# A nanobody against an Attini MADF domain

The target is a MADF domain-containing protein from Attini ants, and the sequence used may be just one domain of it. The binding site is largely helical, mixing polar and acidic side chains with leucines.

Target sequence: MNNCEDNDAIVSESLQSQDELLISIMFGKRALWDSNIPAKERSKLKKNDQWQEVYNLMGGVLNIKELKDRWRYLRDRFMKAHRAHTQYTPSGSAANSKTIPKFAHYQQMLFLTNTVTHAP

Starting nanobody (VHH): EVQLVESGGGLVQPGRSLTLSCAASGSTSGKNVNGWYRQAPGKQRELVAAIVSSVTGYADSVKGRFTISRDNAKNSIYLQMNSLRPEDTALYYCARIVISLGGYAYWGQGTQVTVSS

The two are predicted to dock like this:
Amino acid sequence: MNNCEDNDAIVSESLQSQDELLISIMFGKRALWDSNIPAKERSKLKKNDQWQEVYNLMGGVLNIKELKDRWRYLRDRFMKAHRAHTQYTPSGSAANSKTIPKFAHYQQMLFLTNTVTHAP
Amino acid sequence: EVQLVESGGGLVQPGRSLTLSCAASGSTSGKNVNGWYRQAPGKQRELVAAIVSSVTGYADSVKGRFTISRDNAKNSIYLQMNSLRPEDTALYYCARIVISLGGYAYWGQGTQVTVSS
């Protein structure tokens, strides 16, 4: 029985890399996540266009509804981990990697906060 | 610290091919998303192709014509561009997005691709 454990490890790495690709694509699709850009740049038409671009860039393996659901899952997981992180390190001291929550994509998703843009 | 240098651009006729190269100097530890972006005059920069590990993605306008690849031994990424069209005319940048740094990206200076008869 050689198909489960090796395939699971390969699928798990592939799924993690697929999420990493999705997150990096979403970084460039500001209408879909950045409430700090002007409202006219976040119109329904702009969002629909950007979701189509995400779909194409992801190779069509997930439809747009599935991509939206996956993004919401990742964003919710990030926000939960980020809240826990800020509760354990409330001071302005350097972030301690020991307190980084167990969410594999936490570091890559920091752009969802204004912390990345305030770095000196 | 990483510096990225693109090469391989030029003036070509429609239907021809070019291979862009992006050589990185210096090292980044951990996972990176490597990508090619392009910017035509008066337009926003757009992602053309990206690769992380073995997962690749392509903009719809280039799918089937362009291929991104990576050679870890040479610390380089490539963009094979076939069946070039005038609308592919742009300044092409390679980028390395460092996953552990919240999406911080290193950018090259760009290489010009001009497709004209």

Nothing here is measured experimentally; structures and binding effects are computational predictions. Numbering runs sequentially along each chain, not by an antibody scheme.

At the start, CDR1 lies against target E20 and S24, CDR2 against target S17, L21 and L57, and CDR3 against target E20 and Q108. Framework L47 and D60 rest on target L57 and N56, respectively. Each mutant is made from, and compared with, the best design so far, the working design. All substitutions are in the binder.

## The loops along the target helix

With V52S and V55H in CDR2, predicted binding suffers. Both valines sit against target S17 and L21, and the mutant cannot be placed reliably. Polar replacements probably cover the leucine less well, though neither is tested alone.

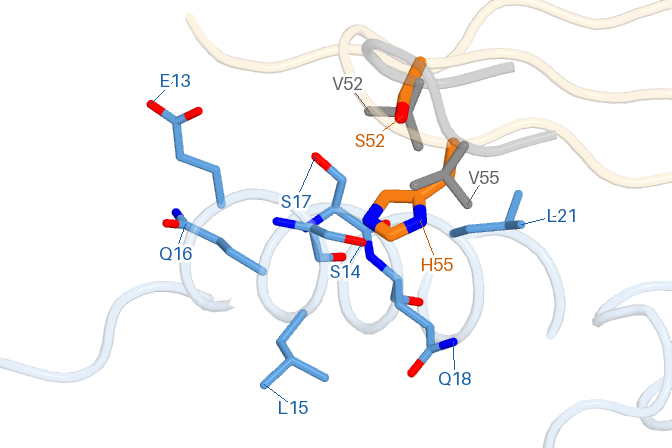
V52S and V55H on the working design's pose near target S17, Q18 and L21, with old side chains gray, new ones orange and target residues blue. These views use one predicted model apiece and draw its polar contacts as dashes; the text follows the consensus of the predictions, so the two can differ.

If the binder is given V52L, T56L and I99Q, it is expected to bind far worse. V52 and I99 are seated against the target, while T56 only grazes target L21 and L57. No convincing complex emerges. Leucine may crowd position 52, or glutamine may lose isoleucine's nonpolar fit against target E20 and Q108.

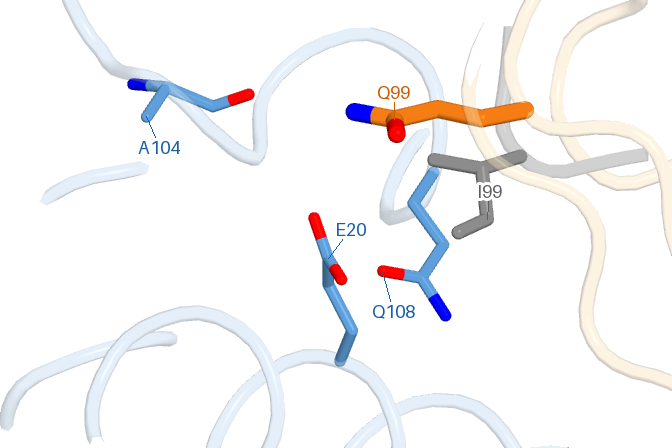
I99Q on the working design's pose, near target E20, A104 and Q108.

Take V33K with V52L. The pair badly hurts predicted binding, leaving no dependable pose. V33 lies against target S24 and V52 against target S17 and L21, so I suspect there is little room along this helix for a long lysine or a larger leucine.

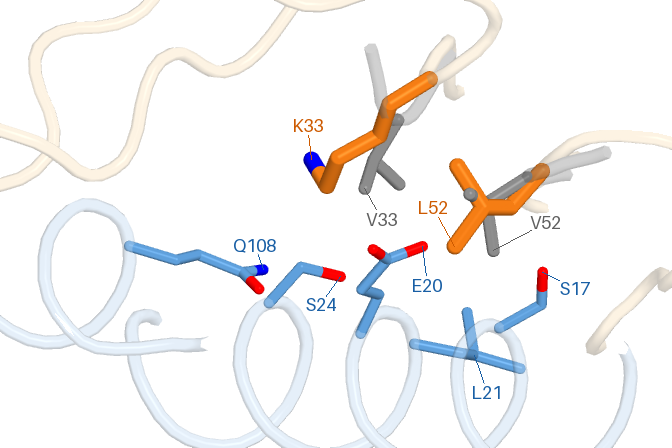
V33K and V52L on the working design's pose, near target S17, E20, L21 and S24.

The predicted outcome of K31R, S53G and L101N is a more stable complex. Arginine keeps lysine's salt bridge to target E20, adds another to E13, hydrogen-bonds to S17 and leans on Q16. Its broad guanidinium group plausibly suits this acidic, polar patch. Glycine gives up serine's hydrogen bond to target S17, and position 101 has no lasting contact either way. The credit cannot be divided, and all three substitutions enter the working design.

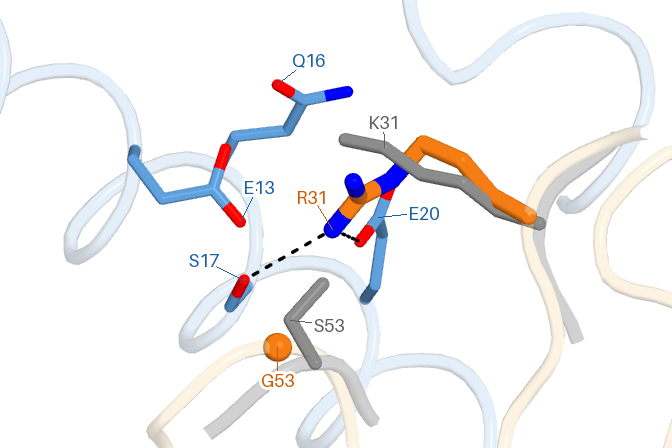
K31R and S53G beside target E13, Q16, S17 and E20.

As for G53H and V55T, modelled binding suffers severely. G53 skims target E13 and S17, and V55 now rests on target S17 and Q18. The mutant has no trustworthy placement; perhaps histidine is too bulky, or threonine's hydroxyl is a poor substitute for a methyl group.

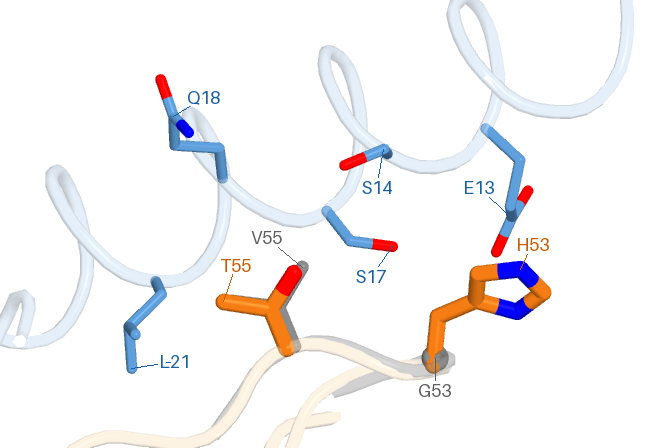
G53H and V55T on the working design's pose, near target E13, S17, Q18 and L21.

## The central patch and its margins

Given A50I and Y104T, the binder is predicted to bind far worse. A50 only brushes target L21, as Y104 does target H118, and no clear pose results. Such light contacts do not explain so large a loss.

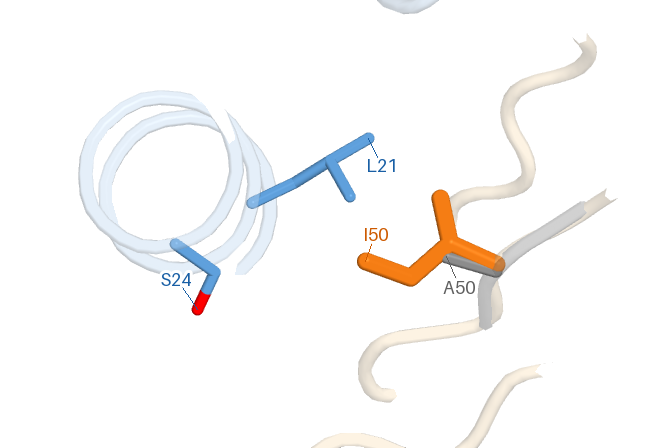
A50I on the working design's pose, near target L21 and S24.

Consider V33T, T56F and G103Q. Together they greatly weaken computed binding, and the binding mode becomes uncertain. Threonine keeps valine's shape beside target S24 but adds polarity. The other substitutions add bulk at glancing contacts, position 56 near target L21 and L57, and 103 near target F27. Any of them could be responsible.

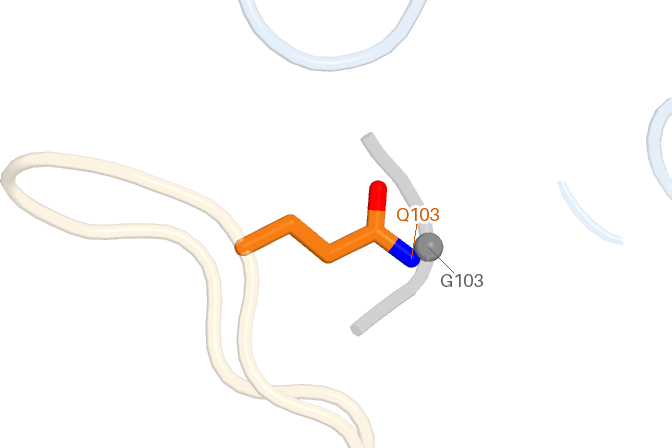
G103Q on the working design's pose, with no target residue close enough to draw.

The modelled outcome of V33I, G53S and V55G is a much less stable complex, without a reliable geometry. Isoleucine enlarges the side chain against target S24, while glycine removes the one against target S17 and Q18. Serine 53 is compatible with the starting pose, so the valine replacements are the likelier causes.

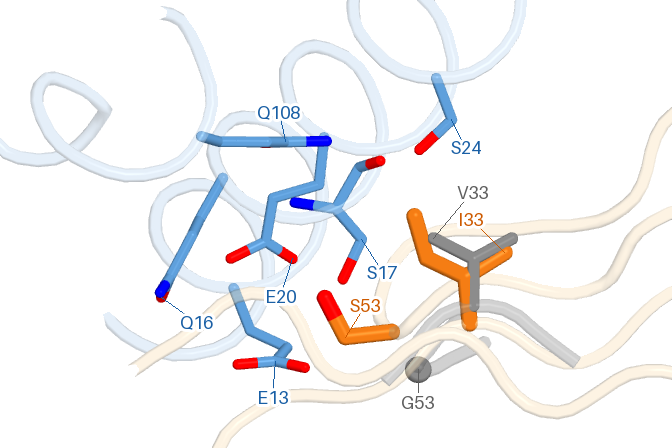
V33I and G53S on the working design's pose, near target E13, S17, E20 and S24.

With V33T, V55T and Y58V, predicted binding falls sharply, and the nanobody cannot be positioned with confidence. Both contacting valines become polar at nearly the same size, hinting that shape alone is insufficient. Y58 hydrogen-bonds to target L57 backbone to backbone, so its side chain would affect that bond only indirectly.

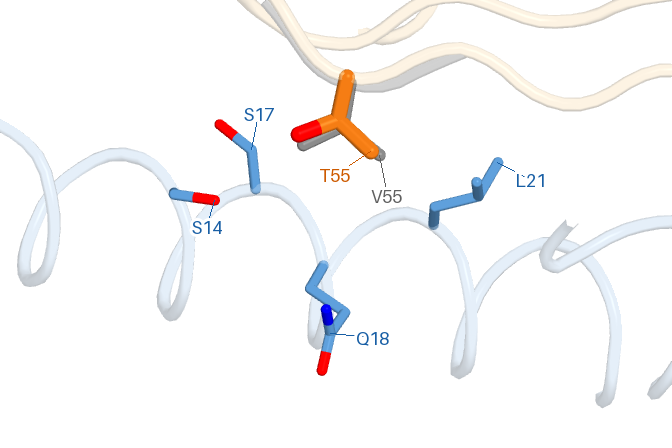
V55T on the working design's pose, near target S14, S17, Q18 and L21.

## The CDR3 edge and CDR1

If the binder receives S100V and N101I, it is expected to bind far worse. S100 just reaches target Q107, and N101 has no persistent partner. The mutant's pose is unresolved and the contacts offer little explanation, though adjacent beta-branched residues might distort CDR3.

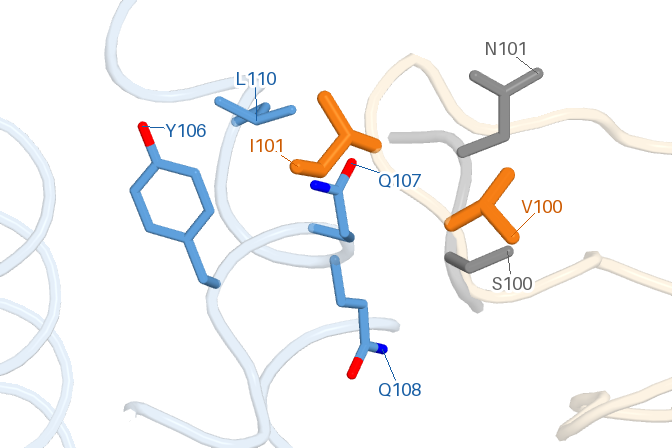
S100V and N101I on the working design's pose, near target Y106, Q107, Q108 and L110.

Now take N34D with Y104E. They hurt predicted binding greatly and leave no credible pose. N34 makes no sustained contact, and Y104 merely grazes target H118. Added negative charge or loss of the aromatic ring may matter, but direct contacts do not account for it.

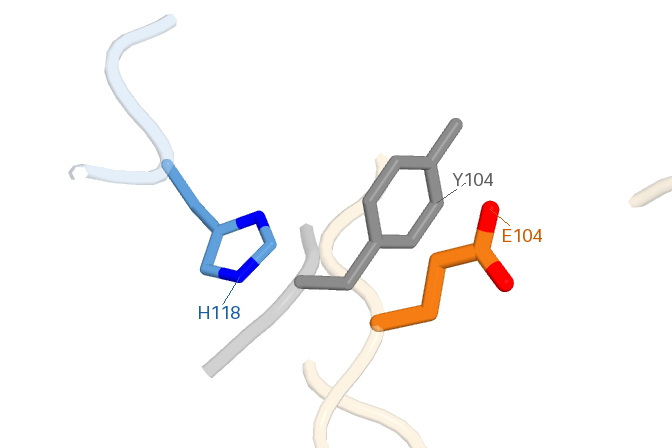
Y104E on the working design's pose, near target H118.

The computed outcome of N101S and Y104E is a less stable complex. Here the mutant can be placed: position 101 stays clear of the target, and glutamate loses tyrosine's faint contact with target H118. Y104E recurs with a different companion, which casts suspicion on it without isolating it.

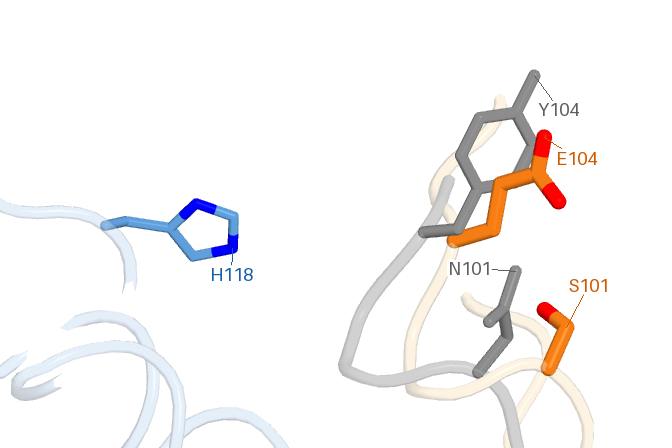
Y104E and N101S, with target H118.

As for R31H, G102E and G103W, predicted binding suffers heavily, with no well-defined complex. Histidine, shorter and mostly neutral, is unlikely to keep arginine's salt bridges to target E13 and E20. G102 skirts target Q107, Q108 and H118, and G103 skirts target F27, so large side chains there may also clash or reshape the loop.

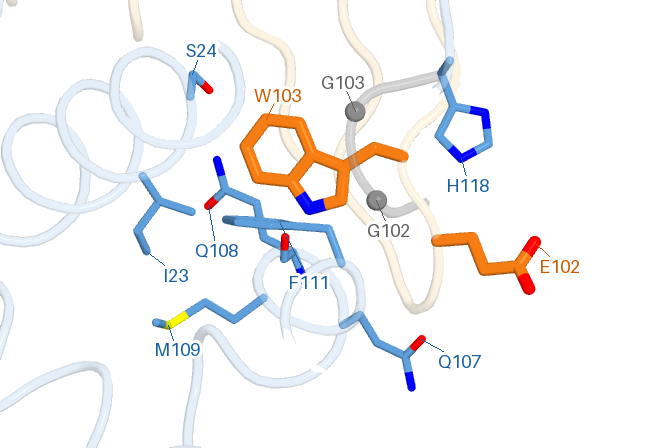
G102E and G103W on the working design's pose, near target S24, Q107, Q108 and H118.

Given N34D and Y104F, the binder is predicted to bind better, and both substitutions join the working design. Neither new residue holds a contact, but binder V33 now also rests against target E20, so the benefit may be indirect. This mutant differs from N34D with Y104E only at 104, where phenylalanine is clearly preferred to glutamate. Whether N34D itself helps remains open.

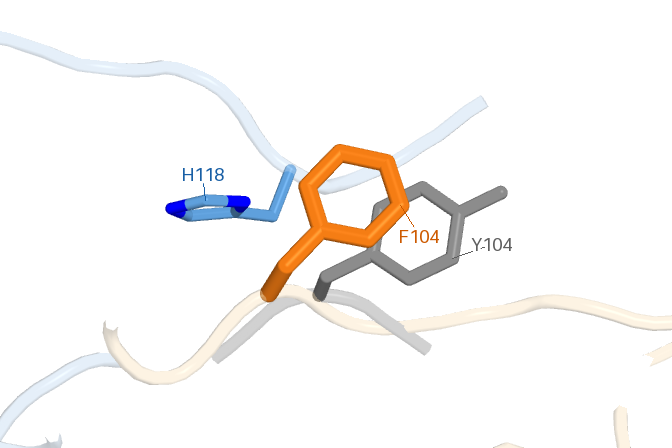
Y104F, with target H118.

## The helix face and the loop flanks

Consider R31Y with V52A. The pair strongly reduces modelled binding, and no secure pose remains. In the working design, R31 meets target Q16, S17 and E20, and V52 fits against target S17, E20 and L21. Tyrosine cannot form the salt bridge to E20 and alanine fills less space, so both plausibly contribute.

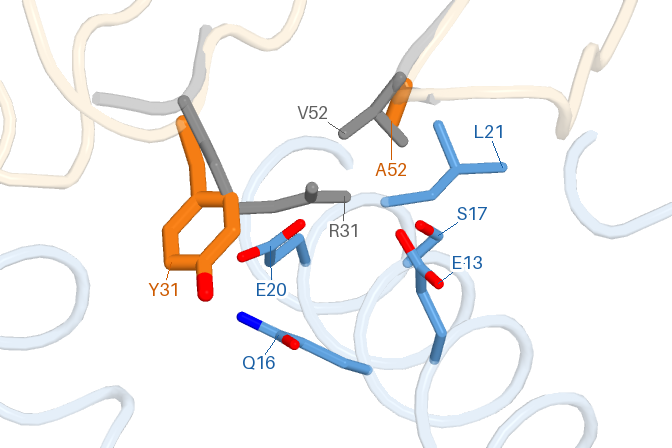
R31Y and V52A on the working design's pose, near target Q16, S17, E20 and L21.

The predicted outcome of T56G, Y58I and A105Q is a much less stable complex. Position 56 loses its light contact with target L57 but still brushes L21. Y58 by now only grazes target N56 and L57, as does its replacement. Q105 just reaches target F27, and binder I97 settles against target S24. These modest shifts do not explain the loss.

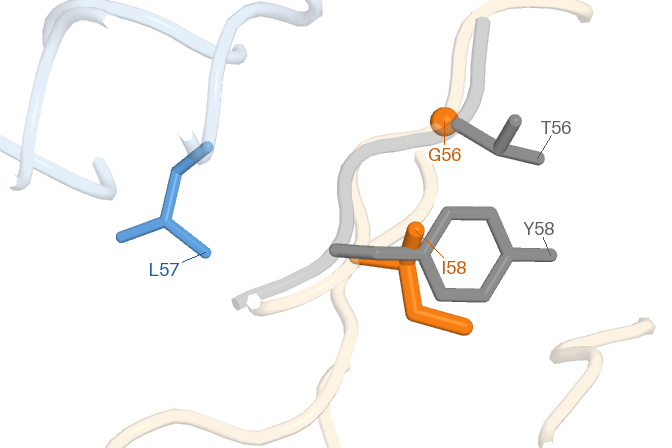
T56G and Y58I beside target L57.

## What the target wants

The best design carries K31R, N34D, S53G, L101N and Y104F. It is predicted to bind far better than the start, with moderate confidence in the modelled interface.

Final nanobody: EVQLVESGGGLVQPGRSLTLSCAASGSTSGRNVDGWYRQAPGKQRELVAAIVGSVTGYADSVKGRFTISRDNAKNSIYLQMNSLRPEDTALYYCARIVISNGGFAYWGQGTQVTVSS

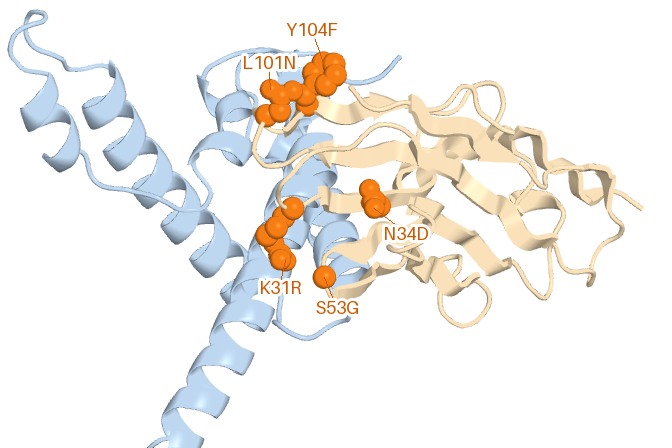
The whole final complex, target pale blue and binder pale orange, with side chains that differ from the start as orange spheres.

The predictions favor arginine at binder position 31, pairing with target E20 and hydrogen-bonding to S17. Beside it they favor compact, nonpolar valines at 33, 52 and 55, covering the target helix from S17 to S24. Binder I99 spans target E20 and Q108. The framework supports the other flank, with L47 on target L57, D60 on target N56, and K63 hydrogen-bonded to that asparagine's backbone.

At the margins, the favored design has glycines at 53, 102 and 103 and an aromatic ring at 104. The predictions argue against replacing R31, resizing the valines or making them polar, adding bulk to the CDR3 tip, and putting glutamate at 104. Because the substitutions come in groups, most of these preferences remain inferences.